Nanobody side chains at the surface of a bacterial DUF5619 protein

The surface covered by this nanobody lay mostly on loops of a bacterial DUF5619 domain-containing protein, with strands and helices contributing at the margins. It was rich in acidic side chains, interspersed with leucines, alanines and a few arginines.

Target sequence: MTTCPVLTREMLPEPVDLLLADEALDFSRAKKAAEQRARELCTEPMLLAWHDRAAGRSSPDIVCCREDLPSWLAYGLSRGGDLIIDINDEAFVFVYRRV

Starting nanobody (VHH) sequence: QVQLVESGGGLVQPGGSLRLSCVASGFTISSDSGSFTGWFRQAPGKEREGLSRISGGSDGSTSYSDSVKGRFTISRDNAKNTVYLQMNSLKPEDTAVYYCARWYPDVSRGTLKAYWGQGTQVTVSS

The two are predicted to dock like this:
């Protein structure tokens, strides 16, 4: 039986950590914070993939799994994702490509 | 009931060091998978800022904000159920109330929930 791997921090290449003191933090607020941080680090970050742990949602929503990486992360990295924003201990993860 | 109690704050000169402690009760950090314990601070007139966190459970992974990376170190002592923040090379800008908090998923709301300590004052001044 093959199951998708659960995201661990070790899977993220050189993540940029954000630790937010927002108890109402949801996807919309996390995405806004991630984009703000990404724009501090590059001119036009292109969002490729993301993960919302509490909601159990990811984009792209791909069913096929690799044994070593969640499918959304594998997708983002394969498309040139090189800026990873990790919010609140992987509560939300956003994969951008620097443009 | 979940409680977190900070200690170790005080007055220190620029360039100095302090070690903060956060004693937890009502949960066991080393078996609290899916959560994390973090250090936060709030200076007057500013929003509360996250500084560092350590994952619960056996993982114990850590991360740091850019503002403190290289100067602050988070650690824990599982036998004492305590998280520490070692603060070196302190600057006047580090003056704030420092809070320890346990963050855990609230599955029913799809968000994280925090239990906060009462805070300990750190003042960096000549």
């Amino acid at each position: 039986m093959t199951t998708c791997p659960v995201l661990t921090r070790e899977m993220l290449p050189e993540p940029v950590d954000l630790l937010l003191a927002d108890e109402a933090l949801d996807f919309s607020r996390a995405k806004k914070a991630a984009e703000q941080r990404a724009r501090e680090l590059c001119t036009e970050p292109m969002l490729l993939a993301w993960h919302d742990r509490a909601a159990g949602r990811s984009s792209p929503d791909i069913v096929c799994c690799r044994e070593d990486l969640p499918s959304w992360l594998a997708y983002g990295l394969s498309r040139g994702g090189d800026l990873i924003i990790d919010i609140n201990d992987e509560a939300f993860v956003f994969v951008y490509r620097r443009v | 009931q979940v409680q977190l109690v900070e200690s170790g704050g005080g007055l220190v000169q620029p360039g100095g060091s302090l070690r903060l402690s956060c004693v937890a009760s009502g949960f066991t950090i080393s078996s609290d998978s899916g959560s994390f314990t973090g250090w936060f601070r709030q200076a007057p007139g500013k929003e509360r800022e996250g500084l560092s966190r350590i994952s619960g459970g056996s993982d114990g992974s850590t991360s740091y904000s850019d503002s403190v990376k290289g100067r602050f170190t988070i650690s824990r002592d599982n036998a004492k159920n305590t998280v520490y923040l070692q603060m070196n090379s302190l600057k006047p800008e580090d003056t704030a109330v420092y809070y320890c908090a346990r963050w855990y998923p609230d599955v029913s709301r799809g968000t994280l929930k925090a239990y906060w300590g009462q805070g300990t004052q750190v003042t960096v001044s000549s």

All structures and outcomes here were a computational model's view of the interface, and none was measured in a laboratory. Residues are numbered sequentially along each chain, with no antibody numbering scheme. Each design was made from, and compared with, the best one so far, called the parent sequence.

At the start, the binder's framework did much of the touching. Its Phe40, Arg48 and Trp116 gathered around target Ala21, and its Asp66 formed a salt bridge with target Arg37. Among the binder's variable loops, Phe36 in CDR1 rested on target Leu19, Asn88 and Asp89, Arg53 in CDR2 paired with target Asp89 and Glu90, and Trp103 in CDR3 lay along target Ala21 to Glu23.

The first design, Ala114→Arg in CDR3, was predicted to impair binding severely. The alanine had sat against target Glu23, so a salt bridge might have seemed within reach, yet the variant could not be placed on the target with confidence. A nearby opposite charge was evidently not enough.

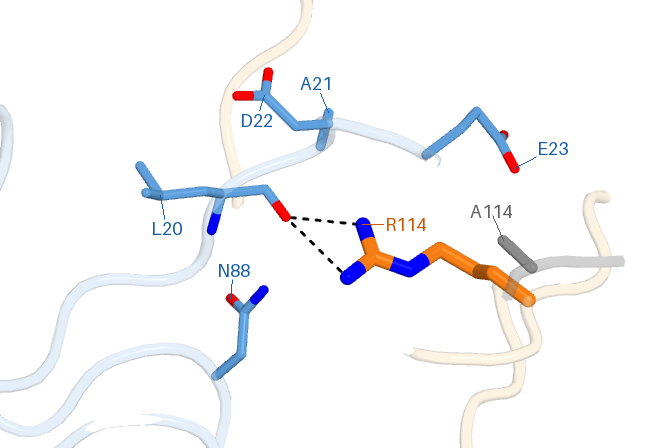
Ala114→Arg near target Ala21, Asp22 and Glu23, with the old side chain in gray, the new one in orange and target residues in blue. Only one of the repeated predictions is pictured each time, with dashes for its possible hydrogen bonds; the text counts only contacts that most of the models share.

Gly34→Tyr + Phe36→Ala in CDR1, together with Val107→Pro in CDR3, gave a better predicted binder. Where the glycine had only grazed target Arg53, Tyr34 made a backbone hydrogen bond to it and leaned on target Val6. Ala36 kept the contact with target Asp89 but gave up Leu19 and Asn88, while Pro107 brushed target Ala54. Binder Trp103 left target Ala21 and Asp22 and now lay on Leu19 and Asn88, perhaps using space vacated by the phenylalanine. No swap could be credited separately, and all three entered the parent sequence.

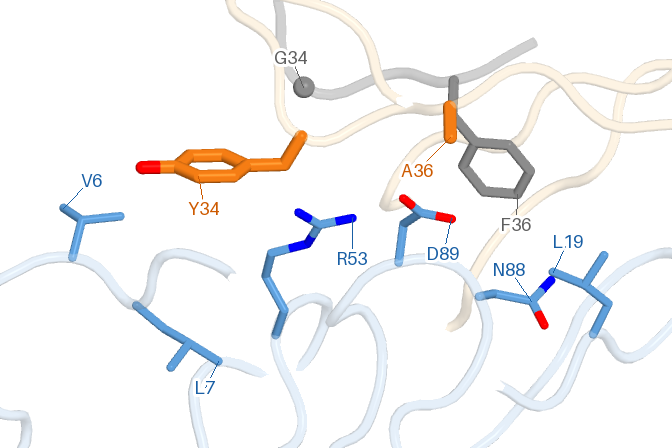
Phe36→Ala + Gly34→Tyr with target Val6, Leu19, Arg53, Asn88 and Asp89.

With Trp103→Thr in CDR3, predicted affinity decreased sharply. The tryptophan had covered target Leu19 and Asn88 and hydrogen-bonded to the Asn88 backbone. No reliable arrangement emerged with threonine, which was probably too short to do either job.

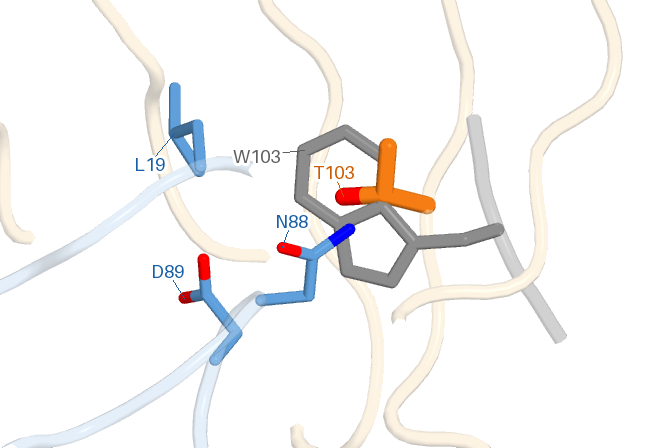
Trp103→Thr, overlaid on the parent's pose, beside target Leu19, Asn88 and Asp89.

Asp106→Trp + Thr111→Phe, both in CDR3, made a far poorer predicted binder. Asp106 had hardly reached target Ala54, whereas Trp106 lay against target Arg53, Asp89 and Ala91. However, Phe111 lost the threonine's hold on target Ala24, Leu25 and Asp26, and the nanobody sat differently. New contacts at one position thus came with a loss at another, and the parent sequence was kept.

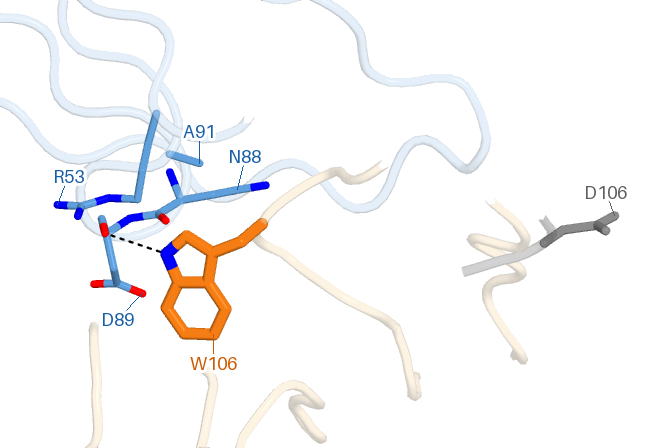
Asp106→Trp near target Arg53, Asp89 and Ala91, with the parent overlaid on the variant's pose.

Ala114→Phe was predicted to improve binding. The phenylalanine still rested on target Glu23, though without the alanine's backbone hydrogen bond. Elsewhere, binder Ser55 gained a hydrogen bond to target Asp89, while polar links to target Arg9 and Asp17 disappeared. A flat ring may have covered the nonpolar stem of the glutamate better than a methyl group or a flexible, charged arginine could. Phe114 was carried forward.

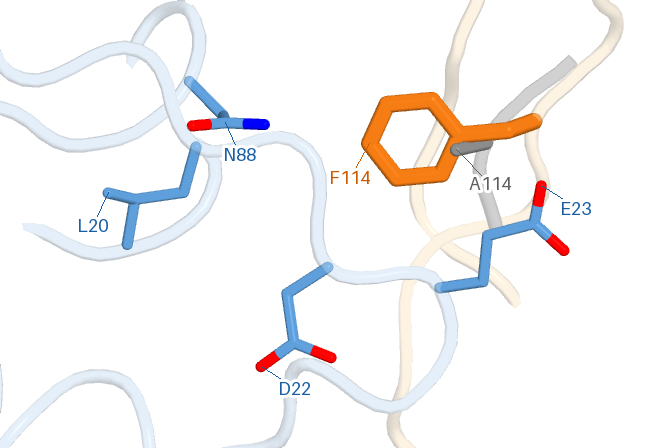
Ala114→Phe beside target Leu20, Asp22, Glu23 and Asn88.

Thr111→Tyr in CDR3 was expected to hurt binding greatly. Threonine had fitted against target Ala24, Leu25 and Asp26, and with tyrosine the complex had no dependable geometry. This stretch of loop probably passed too close to admit an aromatic ring.

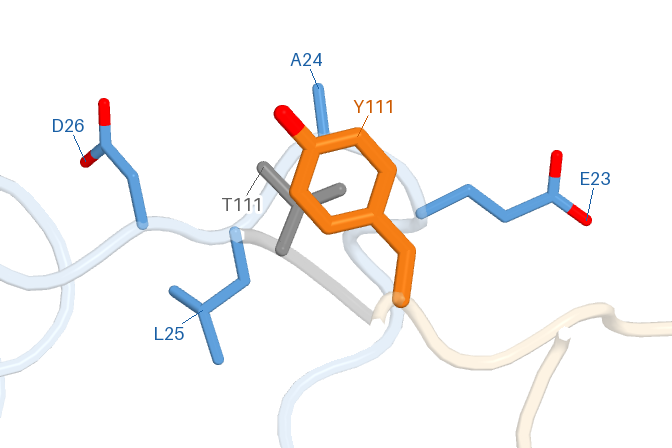
Thr111→Tyr at the target loop from Glu23 to Asp26.

Predicted affinity also fell steeply with Arg53→Glu + Thr111→Val, in CDR2 and CDR3. Binder Arg53 had touched target Leu19 and formed a salt bridge with Asp89, despite lying near the like charge of target Arg9. The variant's placement was uncertain. Glutamate facing an aspartate was a plausible cause, but valine also removed the hydroxyl of Thr111, and the two effects could not be separated.

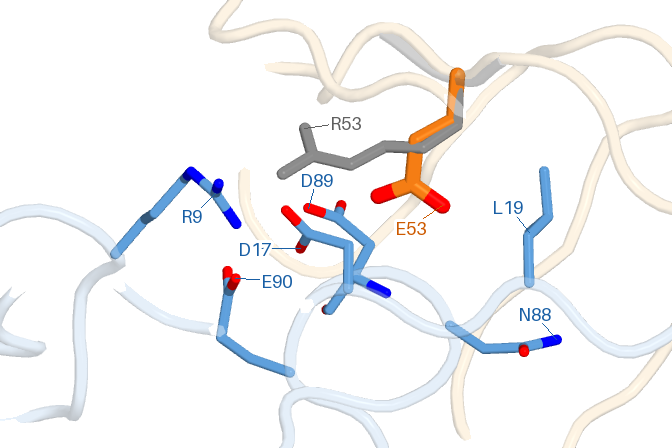
Arg53→Glu, overlaid on the parent's pose, among target Arg9, Asp17, Leu19, Asp89 and Glu90.

Gly34 returned in Tyr34→Gly + Ala36→Ser + Leu112→Val, which left predicted affinity about unchanged. Tyr34 no longer had a steady contact to lose. Ser36 added a hydrogen bond to target Asp89 as binder Ser55 lost its own. In CDR3, Leu112 had pressed on target Asn88 and Ala91, whereas the shorter valine only skimmed them and their neighbors. Gains and losses may have canceled, and the design was not adopted.

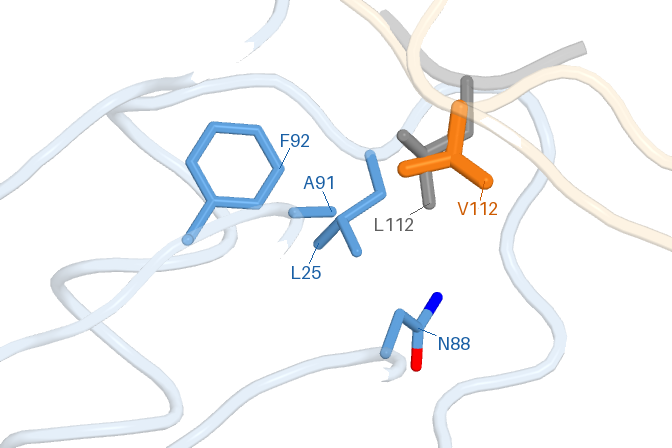
Leu112→Val among target Leu25, Asn88, Ala91 and Phe92.

Ala36→His + Ser55→Tyr + Asp59→Tyr, spanning CDR1 and CDR2, was predicted to impair binding strongly. The small Ala36 and Ser55 had both met target Asp89, and Asp59 had been near the like charge of target Glu10. Although the swaps removed that repulsion, no convincing complex resulted, possibly because larger rings crowded Asp89.

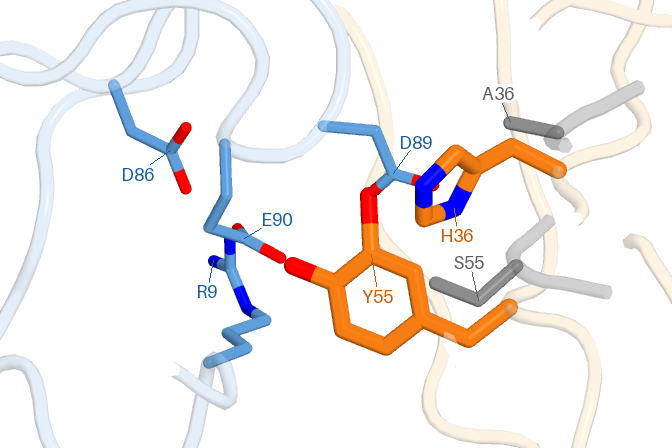
Ser55→Tyr + Ala36→His near target Arg9, Asp86, Asp89 and Glu90.

Thr111→Leu produced a poorer predicted binder. Leucine stayed on target Ala24 but lost Leu25 and Asp26. The penalty was smaller than with tyrosine, consistent with a site that suited a compact side chain and resisted added bulk.

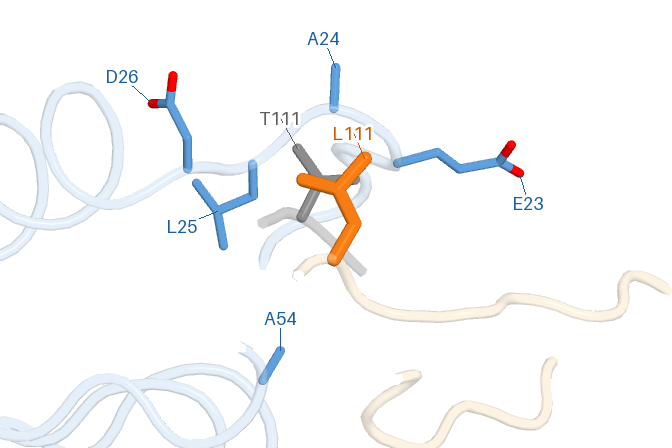
Thr111→Leu beside target Ala24, Leu25 and Asp26.

On its own, Ser55→Tyr in CDR2 decreased predicted affinity greatly. Tyrosine still hydrogen-bonded to target Asp89 and also lay against it, which looked harmless locally. However, binder Ala36 lost its contact with Asp89, and binder Trp103 switched its hydrogen bond from the target's Asn88 backbone to Asp89. The ring seemed to make its contacts at its neighbors' expense.

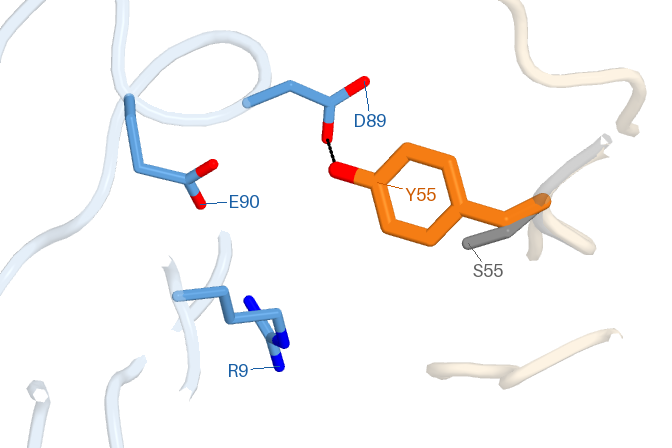
Ser55→Tyr near target Arg9, Asp89 and Glu90, with the parent overlaid on the variant's pose.

Leu112→Ile made no appreciable difference to predicted binding. The side chain moved from target Asn88 and Ala91 to Leu25 and Phe92, while binder Pro105 picked up Ala91. This looked like an even exchange of packing, and the parent sequence stood.

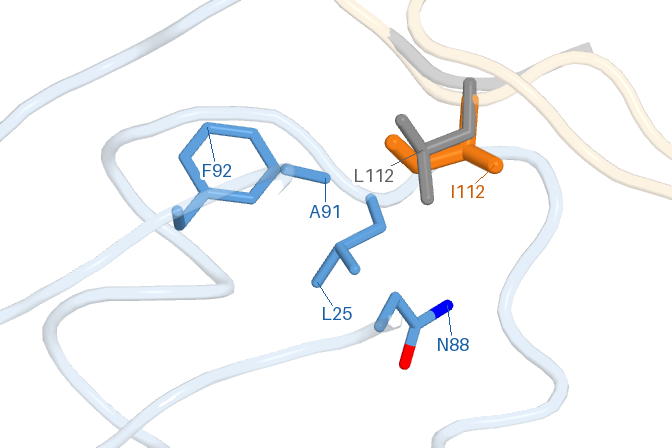
Leu112→Ile among target Leu25, Asn88, Ala91 and Phe92.

Ser55→Asn + Trp103→Met + Gly110→Trp was expected to hurt binding badly. It altered a partner of target Asp89, removed the ring lying on target Leu19 and Asn88, and added bulk where a CDR3 glycine had lightly touched target Leu25 to Phe27 and Ala54. With no trustworthy placement of the variant, the blame could not be divided.

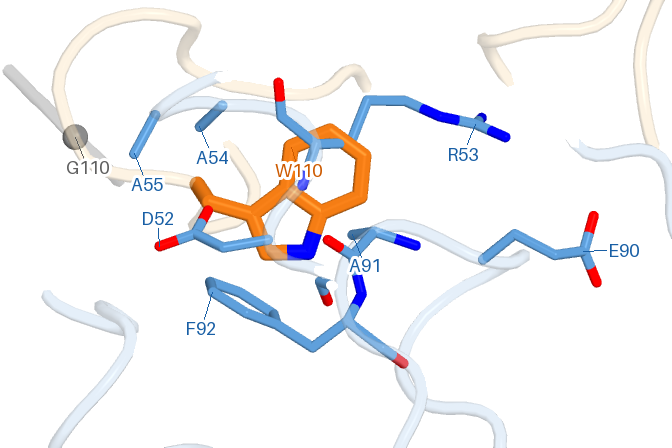
Gly110→Trp, overlaid on the parent's pose, near target Arg53, Ala54, Ala91 and Phe92.

Trp103→Lys was a much poorer predicted binder, and it found no well-defined position on the target. Lysine offered length and a positive charge near target Asp89, but apparently could not replace the broad, rigid face that tryptophan presented to Leu19 and Asn88.

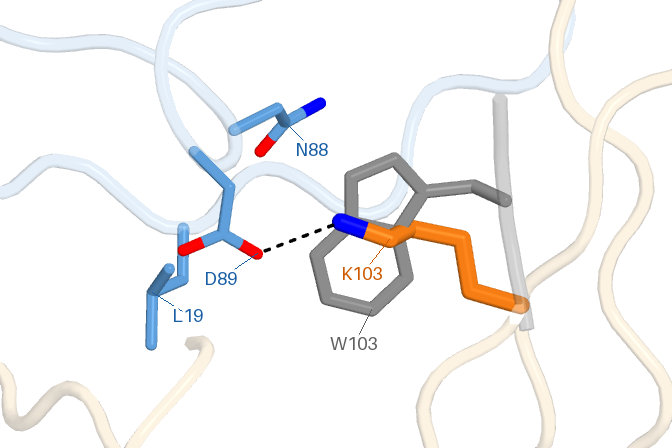
Trp103→Lys beside target Leu19, Asn88 and Asp89.

With Ser55→Pro + Arg109→Lys, predicted affinity stayed roughly level. Proline gave up the serine's hydrogen bond and only grazed target Asp89, while Lys109 in CDR3 lost the arginine's faint contact with target Glu23. Binder Ser61 and Ser63 gained hydrogen bonds to target Arg9 and Asp17, respectively. The bond from position 55 therefore appeared replaceable, although neither swap was retained.

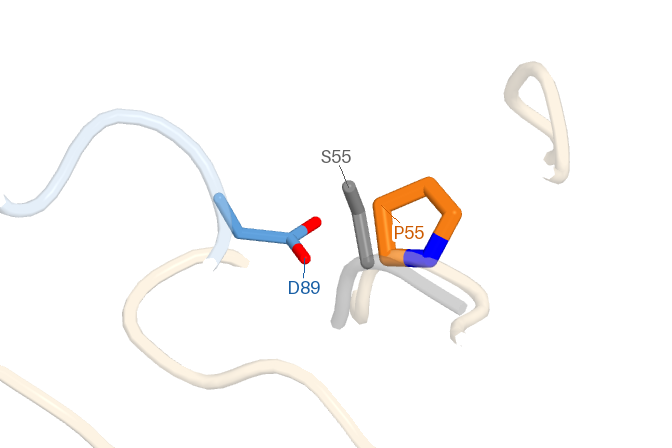
Ser55→Pro next to target Asp89.

Ser55→Gly + Trp103→Phe was predicted to impair binding by a wide margin. Glycine made no lasting contact. Phenylalanine still covered target Leu19 and Asn88 but, lacking the indole NH, made no hydrogen bond to the Asn88 backbone. Since the Ser55 bond had been lost before at little cost, suspicion fell on Phe103, though this pair did not isolate it.

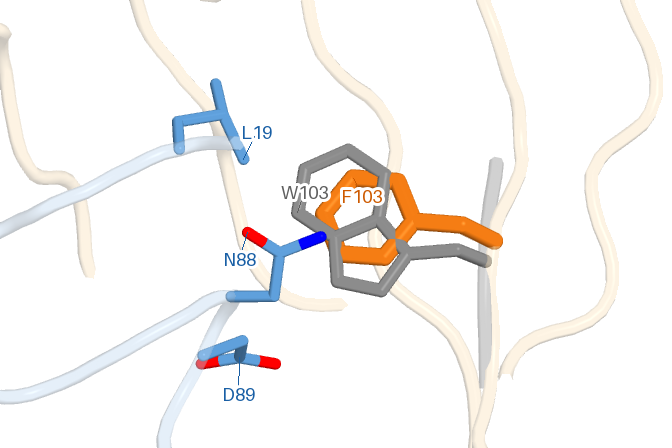
Trp103→Phe beside target Leu19, Asn88 and Asp89.

Thr37→Ile + Leu112→Val, in CDR1 and CDR3, increased predicted affinity. In place of the leucine's contacts with target Asn88 and Ala91, Val112 settled on target Leu25 and formed a backbone-to-backbone hydrogen bond with it. Binder Phe114 extended onto target Asp22, and binder Ser63 bonded to target Asp17, while Ser55 lost its bond to target Asp89. Position 37 had no steady target contact before or after, so contacts did not explain its role. Because Val112 had earlier appeared in a neutral design, its value may have depended on the accompanying swaps. Both changes were kept.

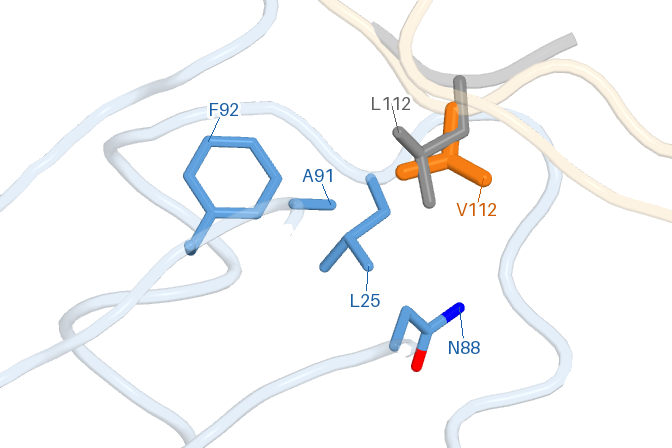
Leu112→Val with target Leu25, Asn88, Ala91 and Phe92.

That design was the best overall and a far better predicted binder than the starting nanobody. It carried Gly34→Tyr + Phe36→Ala + Thr37→Ile + Val107→Pro + Leu112→Val + Ala114→Phe.

Final sequence: QVQLVESGGGLVQPGGSLRLSCVASGFTISSDSYSAIGWFRQAPGKEREGLSRISGGSDGSTSYSDSVKGRFTISRDNAKNTVYLQMNSLKPEDTAVYYCARWYPDPSRGTVKFYWGQGTQVTVSS

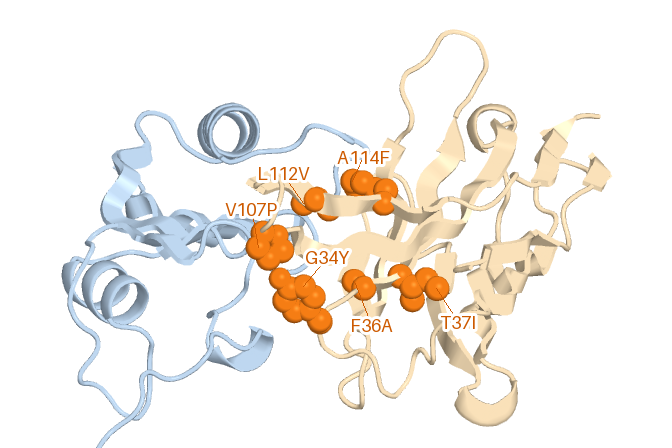
The whole final complex, with the target in pale blue, the binder in pale orange and side chains that differ from the start as orange spheres.

Against this target, the predictions favored a closely fitted CDR3. They preferred tryptophan at binder position 103, supplying both a broad ring over target Leu19 and a hydrogen bond to the Asn88 backbone. Along the target loop from Asp22 to Asp26, they favored a compact threonine at binder position 111, a branched aliphatic residue at 112 and phenylalanine at 114. Around target Asp89, the better designs had small residues at binder positions 36 and 55 and kept the salt bridge from binder Arg53. The framework contacts of Phe40, Arg48, Asp66 and Trp116 persisted but were never tested by a swap.

The predictions disfavored every design that replaced Trp103, enlarged Thr111 or put tyrosine at 55. They also disfavored arginine at 114 and, within a paired swap, charge reversal at binder position 53. Although the surface was acidic, adding positive charge at 103 or 114 was expected to hurt, suggesting that shape and hydrogen bonds to the target's backbone mattered more there than charge alone.